A binder for this site on a peptidoglycan-binding protein from Yinghuangia faced a problem of mixed chemistry. Aliphatic and aromatic side chains lay among acidic and basic ones, so it had to cover nonpolar surface without leaving charges or polar groups stranded away from water.

Target sequence: MSARKRFAAIGLSATMLSGVGVALTATDAAAATYACNYTRTTNPYRTYAGHYSGSTHIPTKGSWSKANIEAQCLLKKDGWNPGPIDGIYGDQTLSAVMYMQARYGIGIDGYMGPESWPILRYFA

Starting binder, a 75-residue minibinder: SAAELRRLRRIERELKETLRRMRDYRRRLAAGRPPPSDAAGRYVAALAARMGTDEMIRRLERMIADTQRKIAALQ

Structure prediction before any mutation:
């Protein structure tokens, strides 16, 4: 296992900003972002980003999940702007899903779900 | 590119159709009429329940305007 790449980036930003006496609390810590570890199967053709492999997750707006990280990665790869890859299903991610749903002729509700997952994985 | 323009025009069409349906749903509510009971009516009612009718309309309007700006930039 190698989470070194992601942790090193987070660690660098935290340590480099601690120069003042503003209590070395995590008040200025950047929000965590995640790498997109893209792979693709060929039977069937599906793209994965290494955070969630299922097809049934339905997010709650504002929630954090590994499935949200996966969606954000796939949306970015397919050319949509999901905002930061932070696992938070915020307004930017919701809008990116709406654009993707519009492009592929699926119901435009702004939420990943069983109809959207296989389509996004195929085209990403 | 031509491919990008085709992608954007499809997005615009789908967003406009969804907006038309949401506005029809809003008119039904204002008139005191029941929502349609068919599959399309259930779909629109579900959208309204998750996001709110007016919020969904505002978001669709903003997305259409943004899409139209992108199309204009490619002319």
């Amino acid at each position: 296992m190698s989470a070194r790449k992601r942790f090193a980036a987070i660690g660098l930003s935290a340590t480099m900003l601690s120069g003042v006496g503003v209590a070395l609390t995590a008040t200025d810590a950047a929000a965590a972002t995640y790498a997109c570890n893209y792979t693709r199967t060929t039977n069937p053709y599906r793209t994965y980003a290494g955070h969630y492999s299922g097809s049934t997750h339905i997010p709650t707006k504002g929630s954090w999940s590994k499935a949200n990280i996966e969606a954000q990665c796939l949306l970015k790869k397919d050319g949509w702007n999901p905002g930061p890859i932070d696992g938070i299903y915020g307004d930017q991610t919701l809008s990116a899903v709406m654009y993707m749903q519009a492009r592929y002729g699926i119901g435009i509700d702004g939420y990943m779900g069983p109809e959207s997952w296989p389509i996004l994985r195929y085209f990403a | 590119s031509a491919a990008e323009l085709r992608r954007l025009r499809r997005i615009e069409r789908e967003l406009k159709e969804t907006l038309r349906r949401m506005r029809d749903y809003r008119r039904r509510l204002a008139a005191g009429r029941p929502p349609p009971s068919d599959a399309a009516g259930r779909y629109v009612a579900a959208l309204a329940a998750r996001m709110g009718t007016d919020e969904m309309i505002r978001r669709l309007e903003r997305m259409i305007a943004d899409t139209q700006r992108k199309i204009a930039a490619l002319q």

All structures here were computed, and every effect on binding was a judgment from a model's assessment of the interface, not a measurement.

The binder presented three helices. Helix 1 faced target Trp80, Tyr99, Ala102, Arg103 and Ile108; helix 2 lay along the target loop around Asp109; and helix 3 crossed the target helix bearing Asp91, Leu94, Ser95 and Met98. Every change was made in the binder, starting from the best design so far and compared with it.

## Candidate 1: positions 11 and 43

Ile11Leu with Tyr43Phe was predicted to be strongly deleterious. Ile11 had rested against target Trp80, Tyr99 and Arg103, while Tyr43 had hydrogen-bonded to the backbone of target Ile108. Leucine moved a branch point and phenylalanine lacked the hydroxyl. Either might have mattered, but the model could not place this variant reliably.

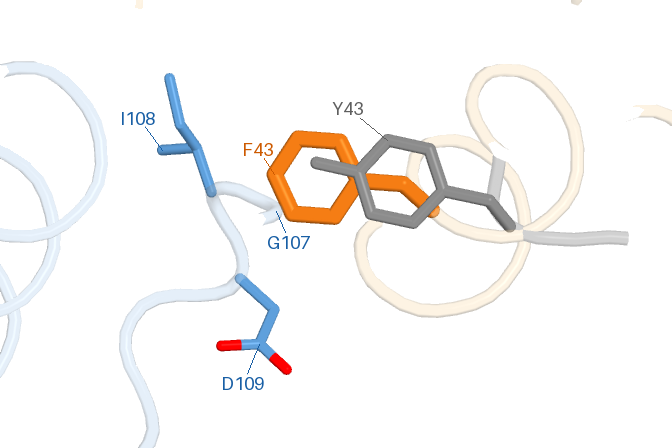
Tyr43Phe, overlaid on the earlier pose near target Gly107, Ile108 and Asp109, with the old side chain gray, the new one orange and target residues blue. Here and below, any dashes link polar atoms that lie close in one sampled model; the text counts only contacts that most of the models share.

## Candidate 2: positions 11 and 43

Ile11Gln and Tyr43Glu gave a far poorer predicted binder, with no dependable docking. Glutamine brought an amide to the position facing target Trp80 and Tyr99, and glutamate replaced a ring with a charge near target Asp109. Both plausibly made burial more costly.

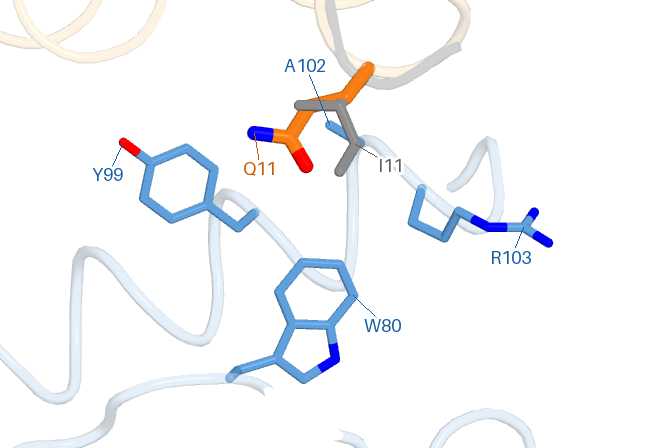
Ile11Gln, overlaid on the earlier pose, with target Trp80, Tyr99, Ala102 and Arg103.

## Candidate 3: positions 59 and 67

With Arg59Val and Thr67Val, binding became much less likely by the model. Arg59 had formed a salt bridge with target Asp91, hydrogen-bonded to Ser95 and lain across Leu94 and Met98, whereas Thr67 only grazed target Tyr99. No trustworthy complex emerged, and short valine's inability to span arginine's partners was the likelier cause.

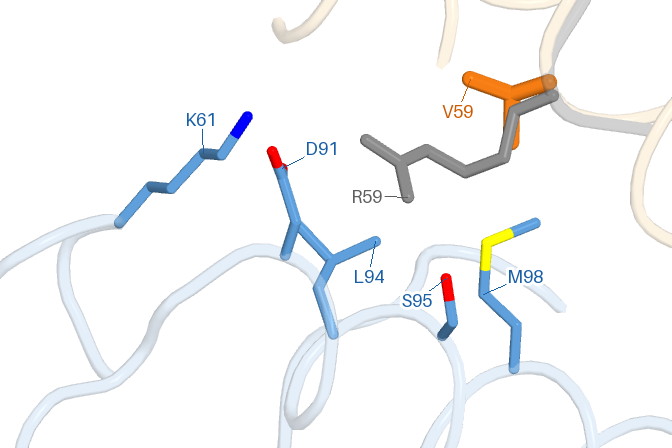
Arg59Val, overlaid on the earlier pose, with target Lys61, Asp91, Leu94, Ser95 and Met98.

## Candidate 4: position 18

Thr18Val was predicted to be strongly beneficial and was carried forward. Both residues contacted target Ile108, but valine offered a methyl in place of a hydroxyl, probably a better match for that hydrocarbon neighbor at nearly the same size. Elsewhere, binder Leu15 reached target Tyr99, Met63 reached target Ser95, and Arg59 gained a hydrogen bond to the target Asp91 backbone, although Arg7 left target Trp80.

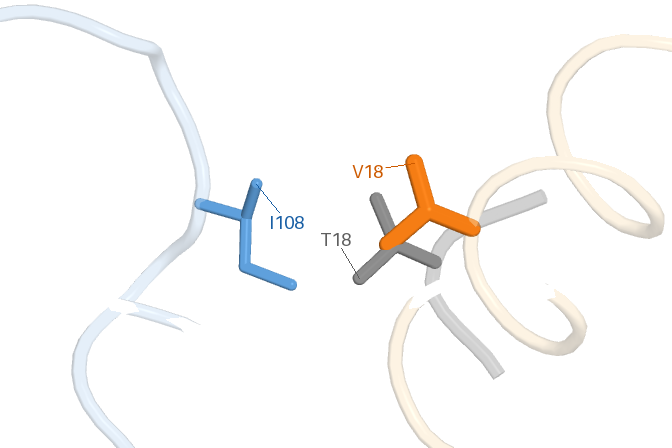
Thr18Val beside target Ile108.

## Candidate 5: positions 15 and 47

Leu15Ile plus Leu47Tyr made a much poorer predicted binder, whose position on the target was uncertain. Leu15 had touched target Tyr99, and Leu47 had leaned on target Asp109. Isoleucine branches closer to the backbone and tyrosine is bulkier, so either could have spoiled the fit.

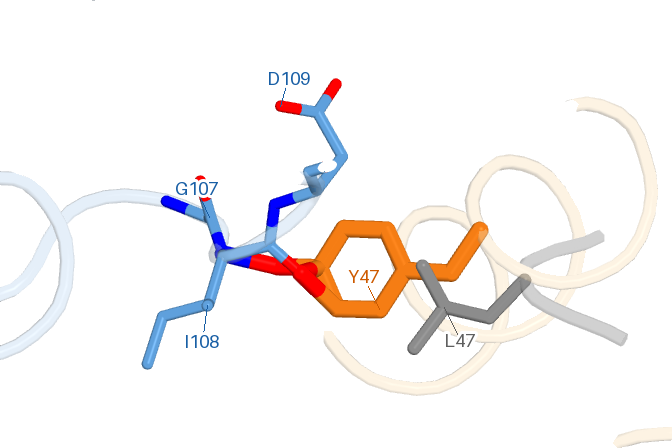
Leu47Tyr near target Gly107, Ile108 and Asp109.

## Candidate 6: positions 7 and 11

Arg7Gln together with Ile11Glu was predicted to be highly deleterious. Gln7 stayed against target Arg103 without the former repulsion, and Glu11 formed a salt bridge with that arginine. However, position 11 lost target Trp80 and Tyr99, and binder Leu15 also lost Tyr99. The new ion pair apparently could not repay the loss of nonpolar packing.

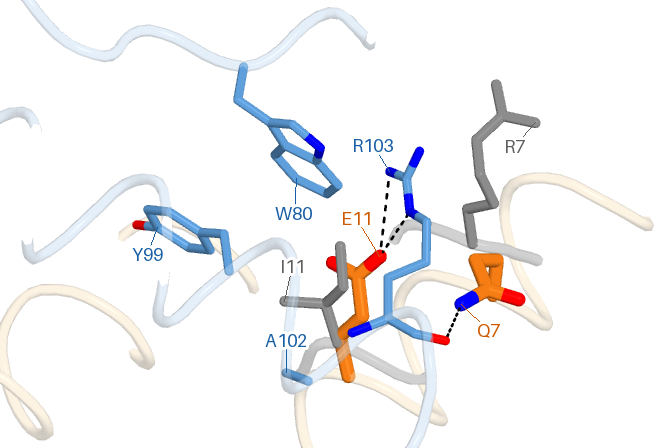
Ile11Glu and Arg7Gln with target Trp80, Tyr99, Ala102 and Arg103.

## Candidate 7: positions 51 and 59

The pairing of Met51Trp and Arg59Leu was predicted to be neutral and was not retained. Methionine had touched target Leu94, and tryptophan extended this to Lys61 and Tyr89. Leu59 kept target Leu94 but gave up Asp91, Ser95 and Met98. Binder Tyr43 and Arg50 also lost polar links to target Ile108 and Asp109, respectively. A gain at position 51 may have offset these losses.

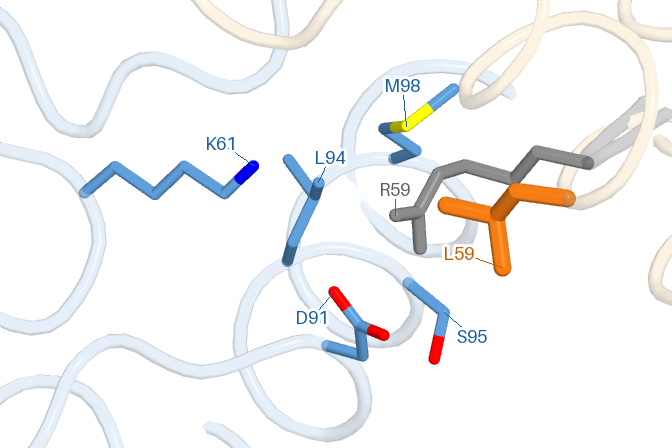
Arg59Leu with target Lys61, Asp91, Leu94, Ser95 and Met98.

## Candidate 8: positions 7 and 50

Arg7Trp and Arg50Tyr left the design far less likely to bind, by the model, which found no convincing arrangement. Arg7 had lain against target Arg103, and Arg50 had paired with target Asp109 while touching Tyr111. Rigid rings may have fitted poorly where flexible chains had been, though their separate effects were unknown.

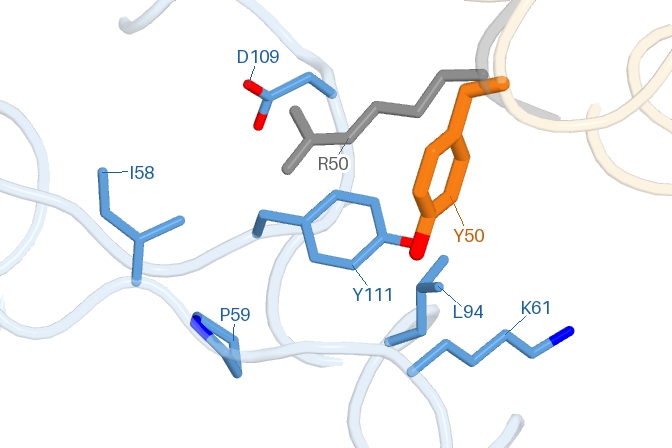
Arg50Tyr, overlaid on the earlier pose, with target residues including Lys61, Asp109 and Tyr111.

## Candidate 9: positions 15 and 59

Combining Leu15Ile with Arg59Met was predicted to be severely deleterious, and the binding geometry was unresolved. Methionine could not reproduce arginine's polar bonds to target Asp91 and Ser95. Yet candidate 7 had managed without them, albeit with Trp51, so suspicion also fell on the altered branching beside target Tyr99.

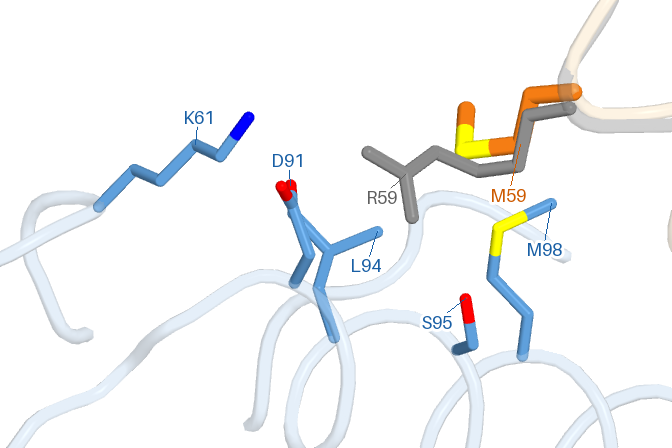
Arg59Met, overlaid on the earlier pose, with target Lys61, Asp91, Leu94, Ser95 and Met98.

## Candidate 10: positions 47 and 66

Leu47Tyr with Asp66Glu yielded a far poorer predicted binder that the model could not seat with confidence. Asp66 by now only brushed target Tyr99, and glutamate preserved its charge. Crowding by the tyrosine against target Asp109 seemed the more likely explanation, though that change was never tested alone.

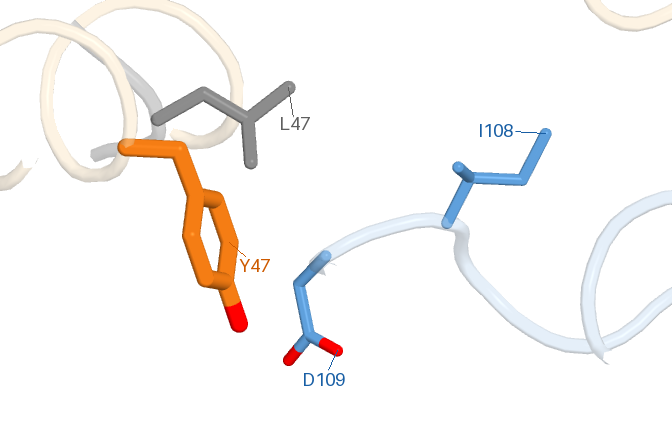
Leu47Tyr, overlaid on the earlier pose, beside target Ile108 and Asp109.

## Candidate 11: positions 10 and 51

Arg10Lys and Met51Trp produced a better predicted binder, which became the best design so far. Lys10 lost arginine's hydrogen bond to the target Arg103 backbone and made only glancing contact. Trp51 spread beyond target Leu94 to Lys61, Gly110 and Tyr111, and hydrogen-bonded to the Asp109 backbone. Binder Arg50 traded its salt bridge with target Asp109 for a hydrogen bond to Tyr111.

Tryptophan's broad ring and NH donor suited this mix of nonpolar surface and exposed backbone, although the contributions of the two changes could not be separated.

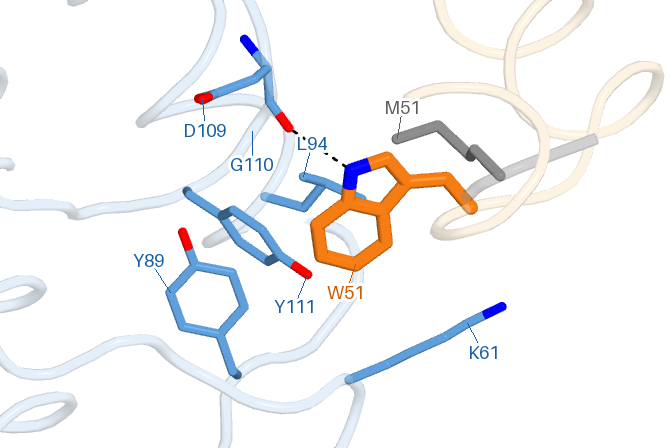
Met51Trp among target Lys61, Tyr89, Leu94, Asp109, Gly110 and Tyr111.

## Candidate 12: positions 51 and 67

Trp51Lys with Thr67Val was predicted to be very deleterious, and no reliable complex was obtained. Lysine removed the ring covering target Leu94, Gly110 and Tyr111 and could have brought a like charge near target Lys61. That seemed more consequential than altering Thr67, which scarcely met the target.

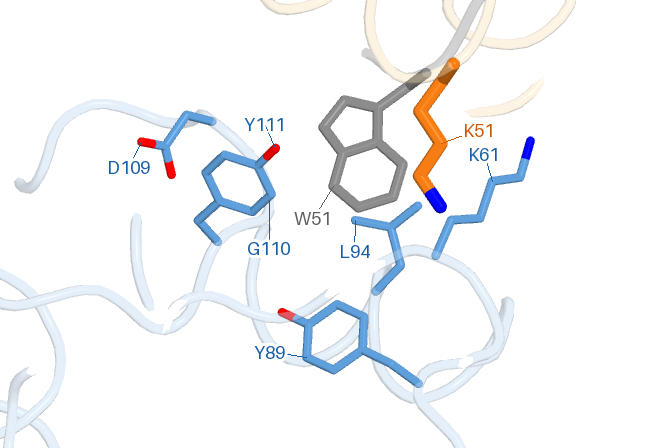
Trp51Lys, overlaid on the earlier pose, with target residues including Lys61, Leu94 and Tyr111.

## Candidate 13: positions 7 and 10

Arg7His and Lys10Gly made binding more likely by the model, and both were kept. His7, probably mostly uncharged, still lay against target Arg103 and now hydrogen-bonded to it. Gly10 had no persistent target contact, but lysine had offered little. Removing positive charge near Arg103 could explain the joint benefit.

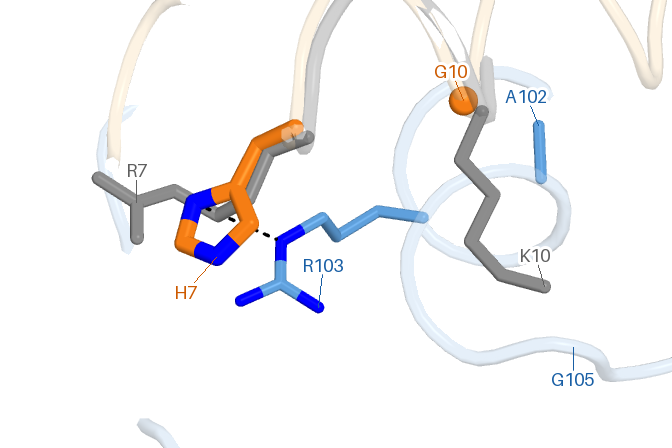
Arg7His and Lys10Gly near target Ala102, Arg103 and Gly105.

## Candidate 14: positions 18 and 66

A much poorer predicted binder resulted from Val18Ala and Asp66Gln. Gln66 gained a hydrogen bond to target Tyr99, but Ala18 hardly reached target Ile108. Binder Tyr43 lost its packing and hydrogen bond with that isoleucine, and Trp51 lost its bond to the target Asp109 backbone. Together with candidate 4, this suggested that position 18 needed nonpolar bulk.

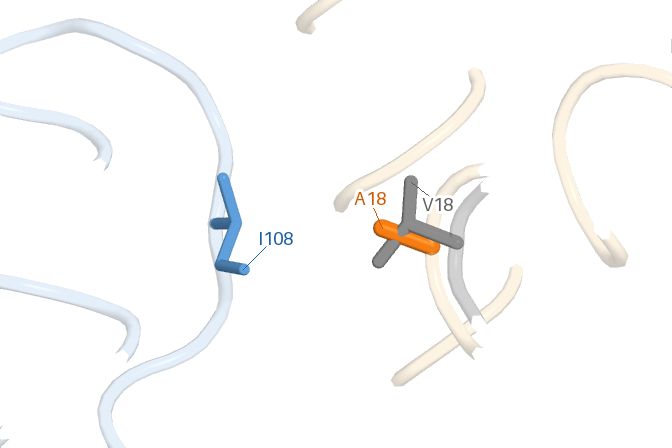
Val18Ala beside target Ile108.

## Candidate 15: positions 51 and 63

Trp51Tyr plus Met63Arg was predicted to be strongly deleterious, leaving the docking in doubt. Tyrosine was smaller than tryptophan and placed its donor differently, perhaps missing the target Asp109 backbone. Arginine introduced charge where Met63 had covered target Ser95, Met98 and Tyr99. Either could have been responsible.

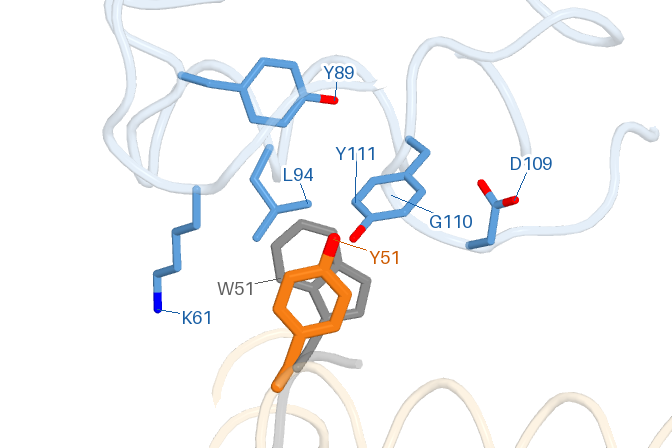
Trp51Tyr, overlaid on the earlier pose, with target residues including Leu94, Asp109 and Tyr111.

## Candidate 16: position 56

Met56Lys alone made the design far less likely to bind, by the model. Met56 had nestled against target Met98, and the variant had no credible bound arrangement. Lysine is similarly long and flexible, so the probable penalty was its charge at a nonpolar contact.

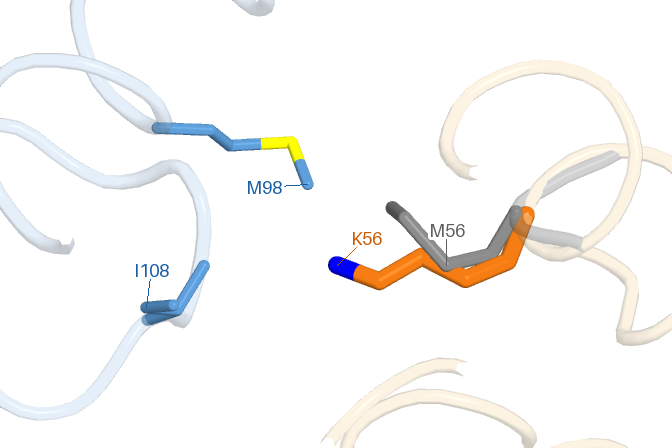
Met56Lys, overlaid on the earlier pose, with target Met98 and Ile108.

## Candidate 17: position 47

Leu47Gln was predicted to be sharply deleterious, with no well-defined placement on the target. Although Leu47 faced the acidic target Asp109, a polar replacement did not suit it. Considered with the tyrosine variants, this pointed to a need for compact hydrocarbon packing against the loop.

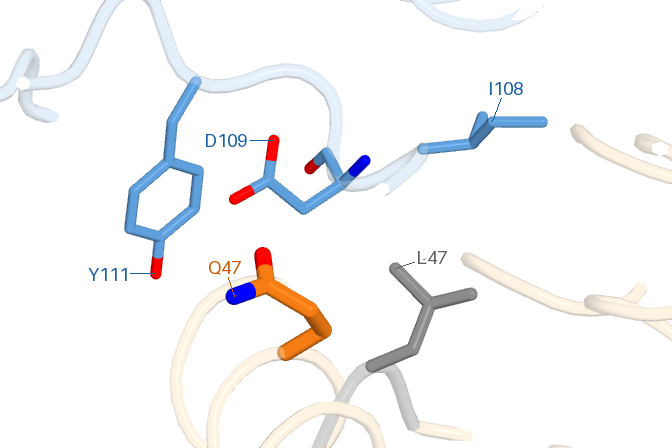
Leu47Gln near target Ile108, Asp109 and Tyr111.

## Candidate 18: position 15

Leu15Ile by itself gave a far poorer predicted binder. Leucine had contacted target Tyr99 and Ala102, whereas isoleucine kept only Tyr99, and binder Glu55 lost its salt bridge with target Lys61. Since the two are isomers, shape or isoleucine's lower helix propensity was the likely cause. This change might also have been enough to account for candidates 5 and 9.

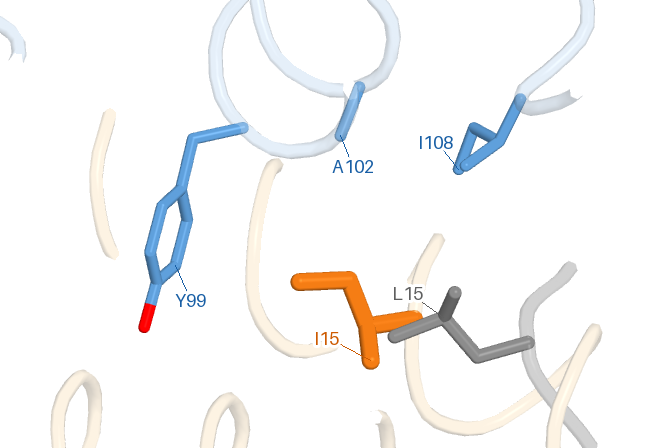
Leu15Ile with target Tyr99, Ala102 and Ile108.

## Candidate 19: positions 14 and 59

Glu14Asp with Arg59Lys was predicted to be strongly deleterious despite conserving both charges. Lys59 retained the polar bonds to target Asp91 and Ser95 but no longer packed against Asp91 or Met98. The shorter Asp14 only skimmed target Ala102, which binder Leu15 also lost. Trp51 gained target Tyr89, but this apparently did not make up for the looser packing.

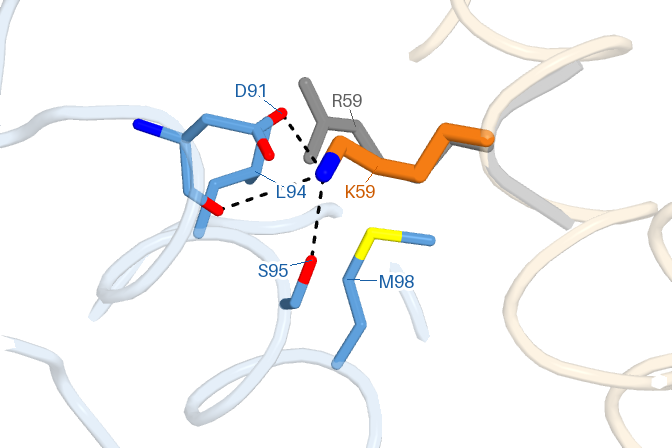
Arg59Lys with target Asp91, Leu94, Ser95 and Met98.

## The resulting design

The best design overall was candidate 13, which differed from the start by Arg7His, Arg10Gly, Thr18Val and Met51Trp. It was a far better predicted binder than the starting design, with a confidently modelled interface.

Final sequence: SAAELRHLRGIERELKEVLRRMRDYRRRLAAGRPPPSDAAGRYVAALAARWGTDEMIRRLERMIADTQRKIAALQ

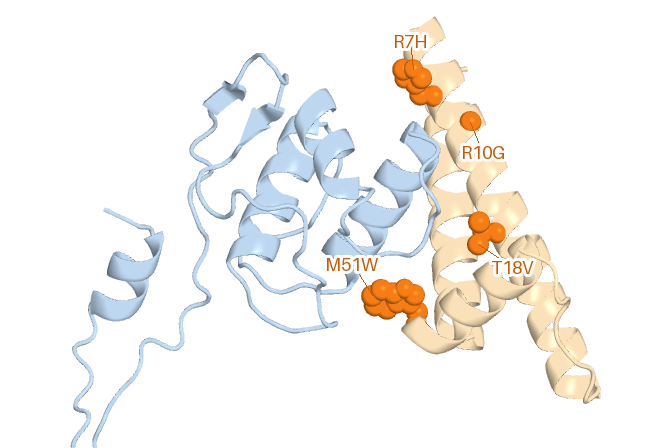
The whole final complex, with the target pale blue, the binder pale orange and side chains that differ from the start as orange spheres.

## What the target wanted

The predictions favored closely fitted nonpolar side chains at the center. Single changes gave the clearest evidence: valine at binder position 18 against target Ile108, leucine at 15 against Tyr99 and Ala102, leucine at 47 against Asp109, and methionine at 56 against Met98. Binder Ile11, Leu60 and Met63 completed the cover over the target helix, though Leu60 was never varied and the others changed only in pairs.

Around this center, the predictions favored side chains that combined packing with hydrogen bonding: Trp51 and Tyr43 along the target loop, Arg59 at target Asp91 and Ser95, and His7 at target Arg103, with little positive charge nearby. These preferences rested on paired changes and were less certain.

The predictions argued against charge or polarity at the nonpolar contacts, a smaller residue at 18, a bulky ring at 47 and early branching at 15. New salt bridges or hydrogen bonds did not rescue candidates that gave up central packing, and even conservative changes had to preserve reach and shape.